The target is a LuxR-family regulatory protein from Pseudomonadota: MIVNISDNAHSHEKRLTPALYRLLEACLEKKTTNTKVLAAHLCRSPATIRTEFQRVLAFMDAHCRYEALRAAEENGLIRRKRR

The starting antibody Fv, its heavy (HC) and light (LC) chains each numbered sequentially: VH: EVQLVESGGGLVQPGGSLRLSCAASGFTFSNYSMNWVRQAPGKGLEWVGEIRSKRFRSTTHYAESVKGRFTISRDDSKNSLYLQMNSLKTEDTAVYYCARNTGYDPNSGTEDDGMDPWGQGTTVTVSS VL: DIVMTQTPLSLSVTPGQPASISCKSSQSDLYLIFFISPNWVLQKPGQSPQRLIYETSSRDSGVPDRFSGSGSGTDFTLKISRVEAEDVGVYYCMQHLSGSTFGQGTKLEIK

Modelled complex:
């Protein structure tokens, strides 16, 4: 399944950056979208985590973090890792 | 500065209809999901339903207790949220609140985390 | 639908003493339970509800640090380290993962 997040004049969505991929993967690893938990795990400020999630929501065209994470997983952008 | 003001409450007989309004100010209304929540006299809070932002085509979701009888709508040009209540029952007697929920504000970067703020409420009494 | 169950439903507390309110989710899906991050809402007498805690443990602006939220999975707790007279009201937990649902409320009174 290949997800094409196209640029167009109306939405102008960017490609996922490595930082945004790391954020989404961390959500699966930590099993949470909680700002404080992810900030501690990724060694980032909570404000940075909120800013990155806003970009993820825009990229995935999702209205909340859980929907964005589910969409990314369903579209093959991320997947749960085996240990 | 962010304000939500409900109106349109009143006394209505069972089987009747009533339309509530919620006027929003102090934020970009079209970017936010909105909720109706009610509180029967002496009881707790009960979610009635939501309407998503314009970006998500203003789709609606309802509590089972009101599905088919209540309709949530919005007019982003008027910064207004509406609740059309039909086939009213005595158990619909409550104070009705509107509340802002899940949204996205590109200017502040603030993400909405549940219901904040709430309006002051409008009272609906369904009685014979 | 996700049911949120609060205990106790009523508390009578001497000023300066701690209070603790439990909130349990009915969500049984082992994946989805990790994404429940409830809010805590306070309704003071005669007032509209106001958000107190978001994302399980984050205090809203102006909320004293004697309030703390915690929990994960299906079990969540709101604690008040030292209850003051201004803390009187009804406390609700709520989820907004799938629709929105409130707990029954916990009425806090001063003894």
């Amino acid at each position: 399944m290949i997800v094409n997040i196209s640029d167009n004049a109306h939405s102008h969505e960017k490609r996922l950056t490595p930082a945004l991929y790391r954020l989404l993967e961390a959500c699966l690893e930590k099993k949470t979208t909680n700002t404080k938990v992810l900030a501690a795990h990724l060694c980032r400020s909570p404000a940075t985590i909120r800013t990155e999630f806003q970009r993820v929501l825009a990229f995935m065209d999702a209205h909340c973090r859980y929907e964005a994470l589910r969409a990314a997983e369903e579209n093959g952008l991320i997947r749960r890792k085996r240990r | 500065e962010v304000q939500l003001v409900e109106s349109g409450g009143g006394l209505v007989q069972p089987g009747g209809s009533l339309r509530l309004s919620c006027a929003a100010s102090g934020f970009t209304f079209s970017n936010y999901s909105m909720n109706w929540v009610r509180q029967a006299p002496g009881k707790g809070l009960e979610w009635v339903g939501e309407i998503r932002s314009k970006r998500f085509r203003s789709t609606t979701h309802y509590a089972e207790s009101v599905k088919g009888r209540f309709t949530i709508s919005r007019d982003d040009s008027k910064n207004s949220l509406y609740l059309q209540m039909n086939s009213l029952k005595t158990e619909d007697t409550a104070v009705y609140y509107c509340a802002r929920n899940t949204g996205y504000d590109p200017n502040s970067g603030t993400e909405d985390d549940g219901m904040d703020p709430w309006g002051q409420g409008t009272t609906v009494t369904v009685s014979s | 639908d996700i049911v949120m169950t609060q205990t106790p439903l009523s508390l009578s507390v001497t000023p300066g003493q701690p209070a603790s309110i439990s909130c349990k989710s009915s969500q049984s899906d082992l994946y989805l339970i990790f994404f429940i991050s409830p809010n805590w809402v306070l309704q003071k007498p005669g007032q509209s509800p106001q958000r107190l805690i978001y994302e399980t443990s984050s205090r809203d602006s102006g909320v004293p640090d004697r309030f703390s939220g915690s929990g994960s999975g299906t079990d969540f707790t709101l604690k008040i380290s030292r209850v003051e007279a201004e803390d009187v009201g009804v406390y609700y937990c709520m989820q907004h993962l799938s629709g929105s649902t409130f707990g029954q409320g916990t009425k806090l009174e001063i003894k």

All structures and outcomes here are computed from predicted interfaces, not measured.

## Variant 1: HC 52, LC 34

We begin with asparagine in place of HC Arg52 and glutamine in place of LC Phe34. The arginine rests against target His63 and salt-bridges Glu67, while the phenylalanine touches Lys31 (residues numbered without HC or LC are the target's). As I read the prediction, this pair is a loss for binding. No reliable pose emerges, but losing the salt bridge is a plausible cause.

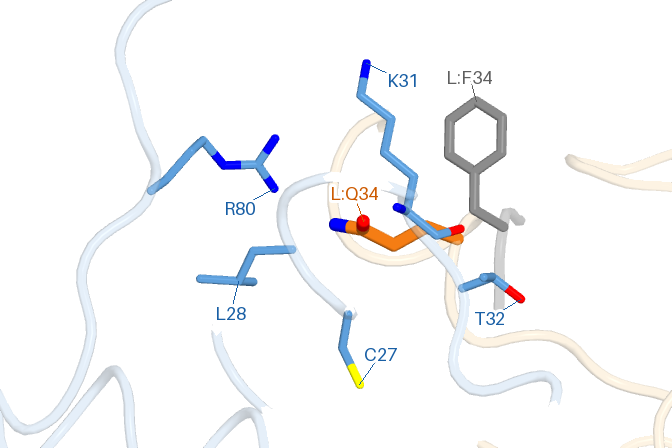
Glutamine (new, orange) in place of LC Phe34 (old, gray), near target Lys31 and Thr32 (blue). These views use one predicted model apiece and draw its polar contacts as dashes; only those that persist from model to model count as bonds in the text.

## Variant 2: HC 52, LC 54

Next comes glutamine in place of HC Arg52, the partner of Glu67, with aspartate in place of LC Tyr54, a framework residue grazing Arg50. In the model, this seems to hurt binding. The new contacts are uncertain, though a neutral amide presumably cannot replace arginine's charge.

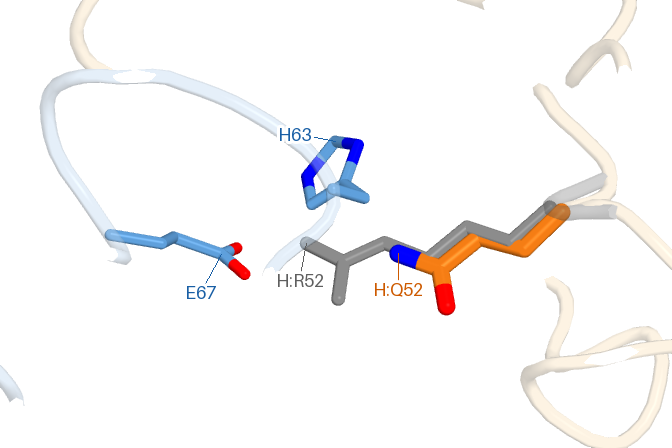
Glutamine in place of HC Arg52, overlaid on the earlier pose beside His63 and Glu67.

## Variant 3: HC 104, LC 54

Take glutamate in place of HC Tyr104, which leans on Gln54, and tryptophan in place of LC Tyr54, near Arg50. Judged against the working design, still the starting sequence, these mutations confer diminished predicted binding. The antibody cannot be placed with confidence; either the lost ring or the added bulk could be responsible.

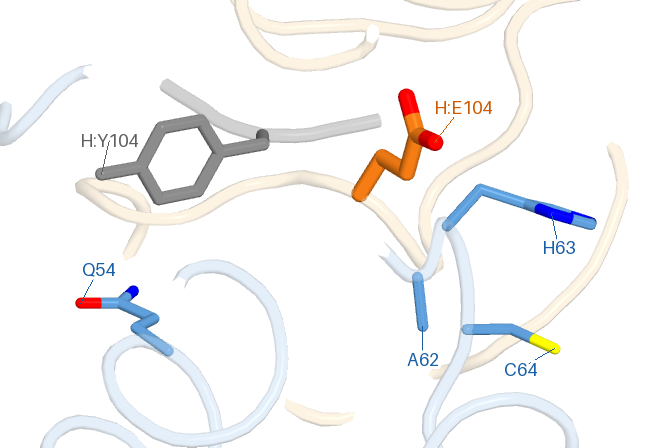
Glutamate in place of HC Tyr104, near Gln54 and His63.

## Variant 4: HC 113, LC 34

Now consider proline in place of HC Asp113, which has no steady target contact, and tyrosine in place of LC Phe34, against Lys31. Per the model, the pair probably enhances recognition, and it becomes the working design. Tyrosine keeps the Lys31 contact, proline brushes Arg50, and HC Arg55 now touches Ala58. Proline may stiffen CDR-H3, but these modest contact changes do not clearly explain the gain.

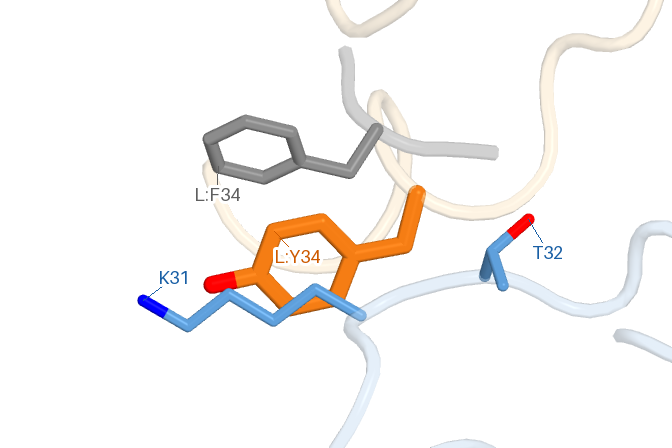
Tyrosine in place of LC Phe34, beside Lys31 and Thr32.

## Variant 5: LC 31, LC 58

This variant has glutamate in place of LC Tyr31, which lies against Arg80, and glutamine in place of LC Ser58, which skims Lys36. The modeled complex suggests much looser binding than the working design's. Its geometry is unsettled, but a possible charge pair with Arg80 may be a poor trade for aromatic packing.

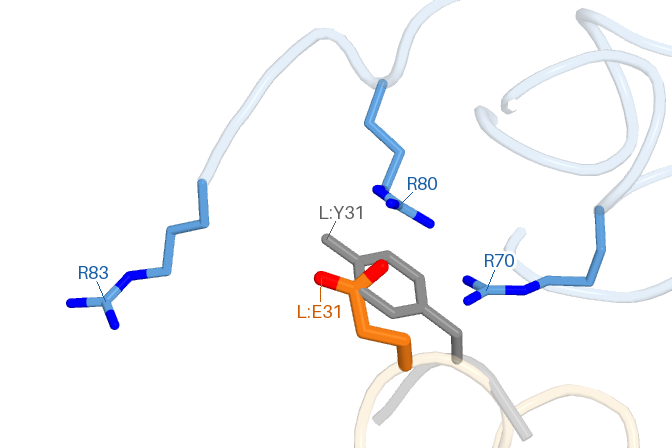
Glutamate in place of LC Tyr31, overlaid on the earlier pose near Arg70, Arg80 and Arg83.

## Variant 6: HC 55, LC 35

Here we have histidine in place of HC Arg55 and arginine in place of LC Phe35. The original arginine salt-bridges Asp61 and hydrogen-bonds to the Ala58 backbone; the phenylalanine sits against Thr33, Tyr66 and Leu69. I see a large predicted loss for binding, with no dependable pose. Histidine probably cannot maintain the bridge, and a charge likely suits the partly nonpolar patch poorly.

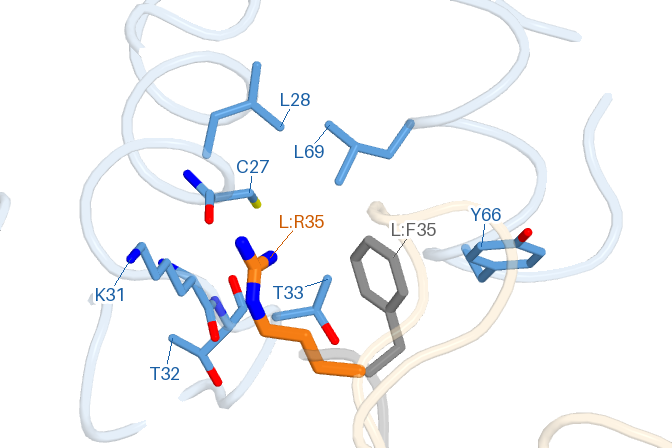
Arginine in place of LC Phe35, overlaid on the earlier pose among Thr33, Tyr66 and Leu69.

## Variant 7: HC 104, LC 58

Try tryptophan in place of HC Tyr104, against Gln54, and tyrosine in place of LC Ser58, at the edge of Lys36. Together they seem to hurt computed binding badly. The arrangement is unresolved, so crowding by the larger side chains is only a guess.

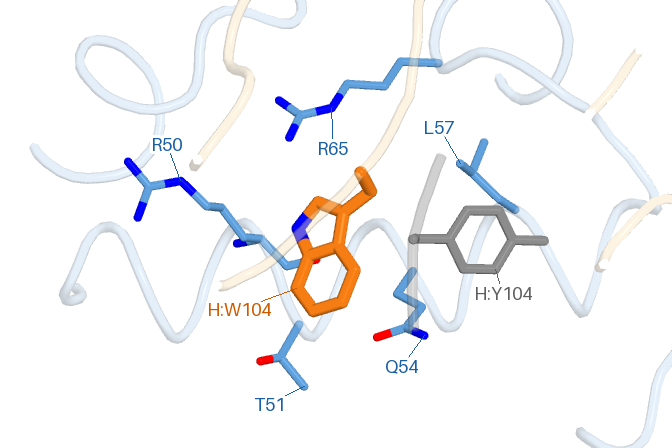
Tryptophan in place of HC Tyr104, near Gln54, Leu57 and Arg65.

## Variant 8: LC 34, LC 37

CDR-L1 receives aspartate in place of LC Tyr34, which touches Lys31, and arginine in place of LC Ser37, which hydrogen-bonds to Asn34. Relative to the working design, this confers sharply diminished predicted binding. No trustworthy contacts can be read. Aspartate gives up the ring, and arginine may be too long or unfavorably charged for its site.

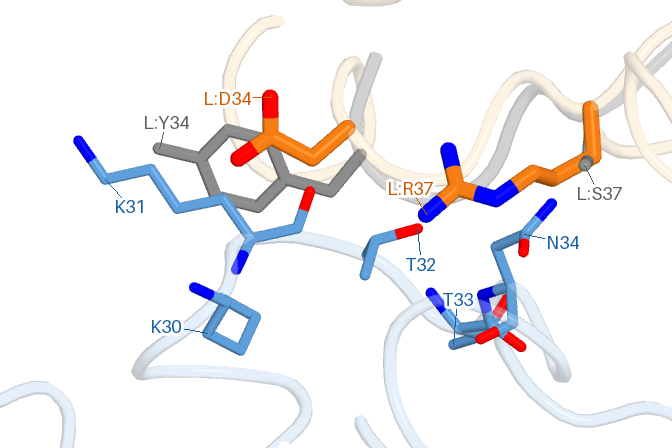
Aspartate in place of LC Tyr34 and arginine in place of LC Ser37, overlaid on the earlier pose near Lys31 and Asn34.

## Variant 9: HC 109, LC 37

Consider aspartate in place of HC Gly109, which lightly touches Arg50, Thr51 and Gln54, and glutamate in place of LC Ser37, the partner of Asn34. According to the model, recognition probably improves greatly, and both mutations join the working design.

The aspartate makes a backbone-mediated hydrogen bond with Thr51. The glutamate hydrogen-bonds to both Thr32 and Asn34, and LC Phe35 now also rests on Thr32. Glutamate's longer reach may secure this target loop while replacing glycine steadies CDR-H3, but neither mutation can be credited alone.

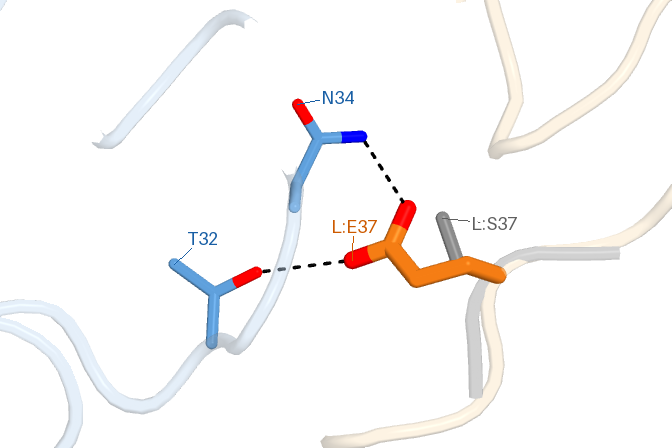
Glutamate in place of LC Ser37, beside Thr32 and Asn34.

## Variant 10: HC 55, LC 57

Next is tyrosine in place of HC Arg55, which holds Ala58 and Asp61, with aspartate in place of LC Ser57, which has a backbone hydrogen bond with Lys36. Modeling suggests that binding loosens greatly. The pose is uncertain, but tyrosine, like histidine earlier, probably fails to complement the charge of Asp61.

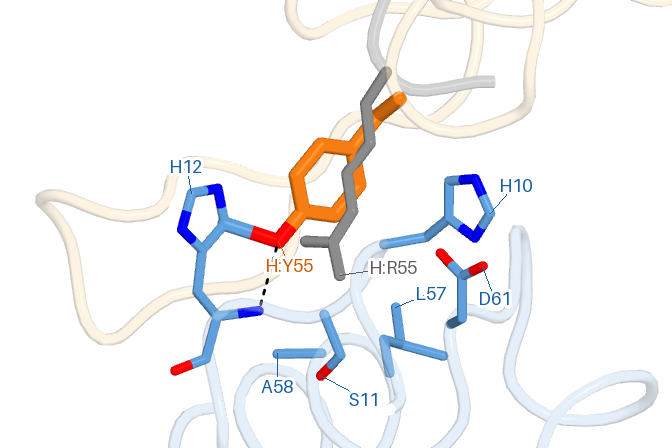
Tyrosine in place of HC Arg55, near Ala58 and Asp61.

## Variant 11: LC 31, LC 58

Now take valine in place of LC Tyr31 and arginine in place of LC Ser58. In the working design, the tyrosine lies against Tyr66 and Arg70 and hydrogen-bonds to Glu73; the serine just reaches Lys36. To my eye, the prediction is a heavy loss for binding. No clear pose results, though valine plausibly suffers from having neither ring nor hydroxyl.

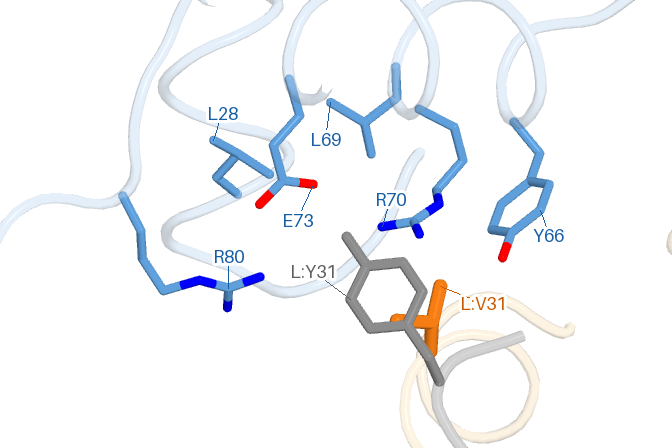
Valine in place of LC Tyr31, overlaid on the earlier pose near Tyr66, Arg70 and Glu73.

## Variant 12: HC 52, LC 31

This variant puts histidine in place of HC Arg52, paired with Glu67, and lysine in place of LC Tyr31, bonded to Glu73. The combination seems very damaging to modeled binding, and its contacts cannot be assigned. Mostly neutral histidine likely forfeits the salt bridge, while lysine lacks tyrosine's flat packing surface.

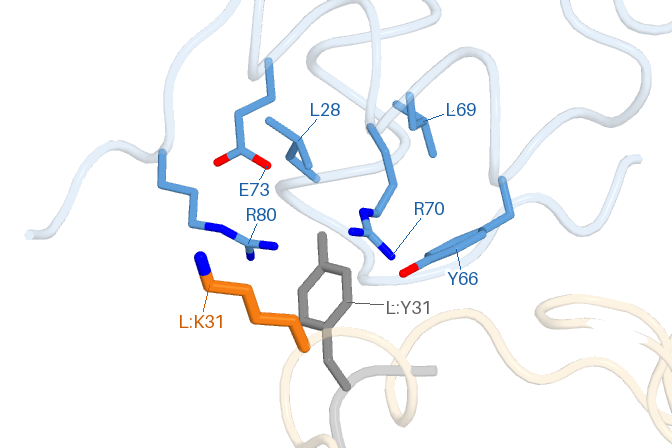
Lysine in place of LC Tyr31, near Tyr66, Arg70 and Glu73.

## Variant 13: HC 52, HC 113

Here we put glutamate in place of HC Arg52, beside His63 and Glu67, and tyrosine in place of HC Pro113, which now rests on Arg50. Compared with the working design, this confers far weaker predicted binding. Without a settled pose, we can only infer that glutamate repels Glu67 or that losing proline disturbs CDR-H3.

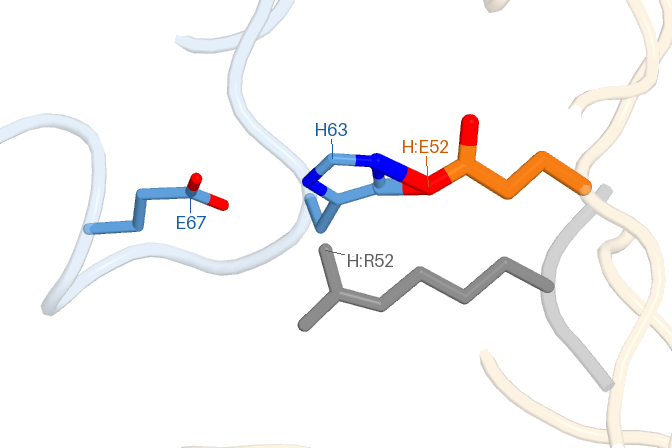
Glutamate in place of HC Arg52, near His63 and Glu67.

## Variant 14: HC 52, HC 55

CDR-H2 takes leucine in place of HC Arg52 and methionine in place of HC Arg55, the partners of Glu67 and Asp61 respectively. By the model's account, recognition is probably severely impaired. No convincing binding mode appears, presumably because nonpolar side chains leave both carboxylates unpaired.

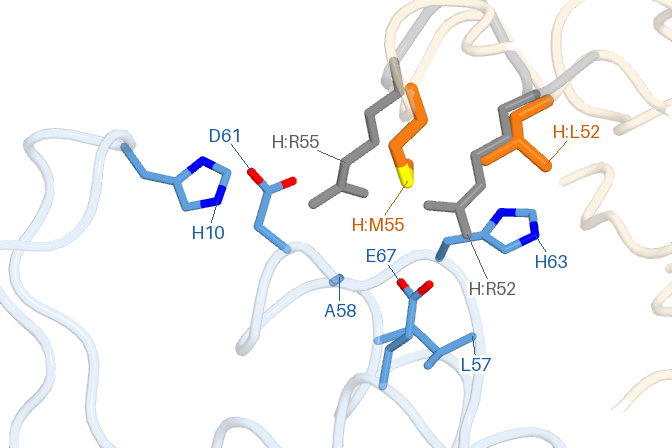
Leucine in place of HC Arg52 and methionine in place of HC Arg55, overlaid on the earlier pose near Asp61, His63 and Glu67.

## Variant 15: HC 111, LC 34

Consider aspartate in place of HC Glu111 and phenylalanine in place of LC Tyr34, which now only grazes Lys31. The glutamate salt-bridges Arg50 and Arg65, makes backbone hydrogen bonds with Arg50, and lies against Gln54 and Leu57. The predicted complex points to much looser binding.

Aspartate keeps the salt bridges but loses the hydrogen bonds and packing, while phenylalanine settles against Lys31. The shorter acid is therefore the likelier cause, although it is not tested alone.

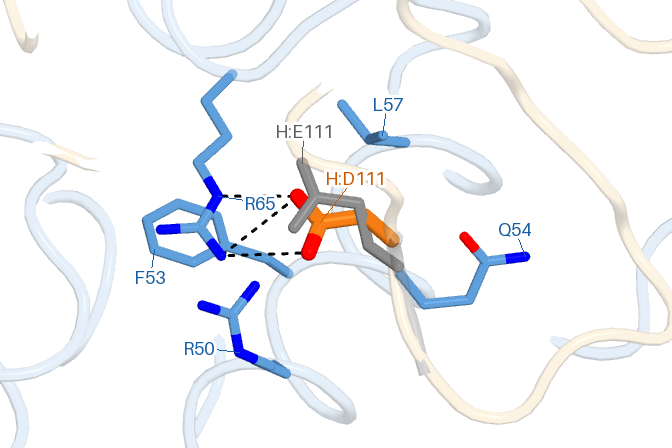
Aspartate in place of HC Glu111, among Arg50, Gln54, Leu57 and Arg65.

## Variant 16: HC 56, HC 111

Aspartate in place of HC Glu111, the bridge to Arg50 and Arg65, now accompanies arginine in place of HC Phe56, which covers Asp61, Ala62 and His63. I read this as a large loss for predicted binding.

The new arginine salt-bridges Asp61 and hydrogen-bonds to its backbone but leaves His63, and HC Thr110 gains a backbone hydrogen bond with Gln54. Aspartate retains only the Arg65 bridge. The added polar contacts apparently do not repay what is lost.

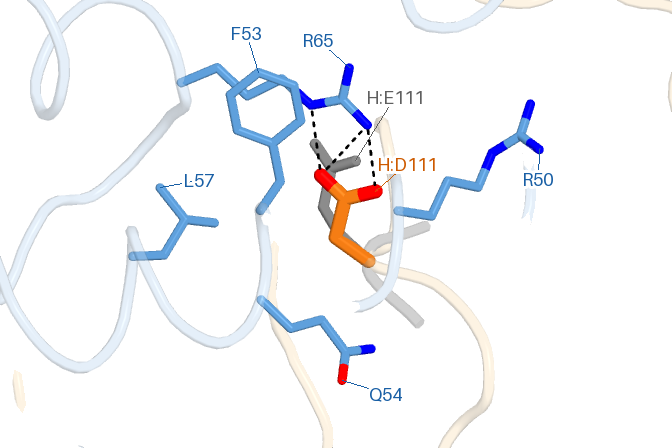
Aspartate in place of HC Glu111, with Arg50, Gln54 and Arg65 nearby.

## What the predictions favor

The best design is variant 9, carrying HC Asp109, HC Pro113, LC Tyr34 and LC Glu37: VH: EVQLVESGGGLVQPGGSLRLSCAASGFTFSNYSMNWVRQAPGKGLEWVGEIRSKRFRSTTHYAESVKGRFTISRDDSKNSLYLQMNSLKTEDTAVYYCARNTGYDPNSDTEDPGMDPWGQGTTVTVSS VL: DIVMTQTPLSLSVTPGQPASISCKSSQSDLYLIYFIEPNWVLQKPGQSPQRLIYETSSRDSGVPDRFSGSGSGTDFTLKISRVEAEDVGVYYCMQHLSGSTFGQGTKLEIK

Its predicted binding is far better than the starting design's, and its interface is modeled with moderate confidence.

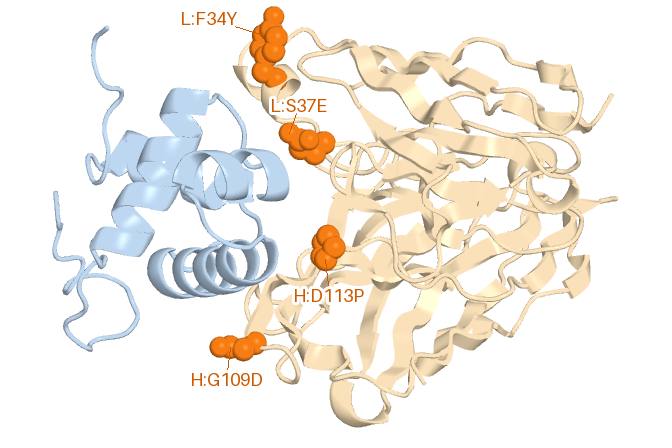
The final complex, with the target pale blue, the binder pale orange and side chains differing from the start as orange spheres.

Because mutations come in pairs, preferences at single positions remain inferences. The predictions favor matched charges with enough reach: arginines at HC 52 and HC 55 for Glu67 and Asp61, and glutamate at HC 111 for Arg50 and Arg65, which the unvaried LC Glu55 also engages. They favor aromatic packing from HC Phe56 on His63, HC Tyr104 on Gln54, and LC Tyr31 and LC Phe35 around Tyr66. They also favor hydrogen bonding from LC Glu37 together with HC Asp109, and proline at HC 113 together with tyrosine at LC 34.

They disfavor neutralizing or reversing the CDR-H2 arginines, shortening HC Glu111, and trading interface rings for charged or small side chains.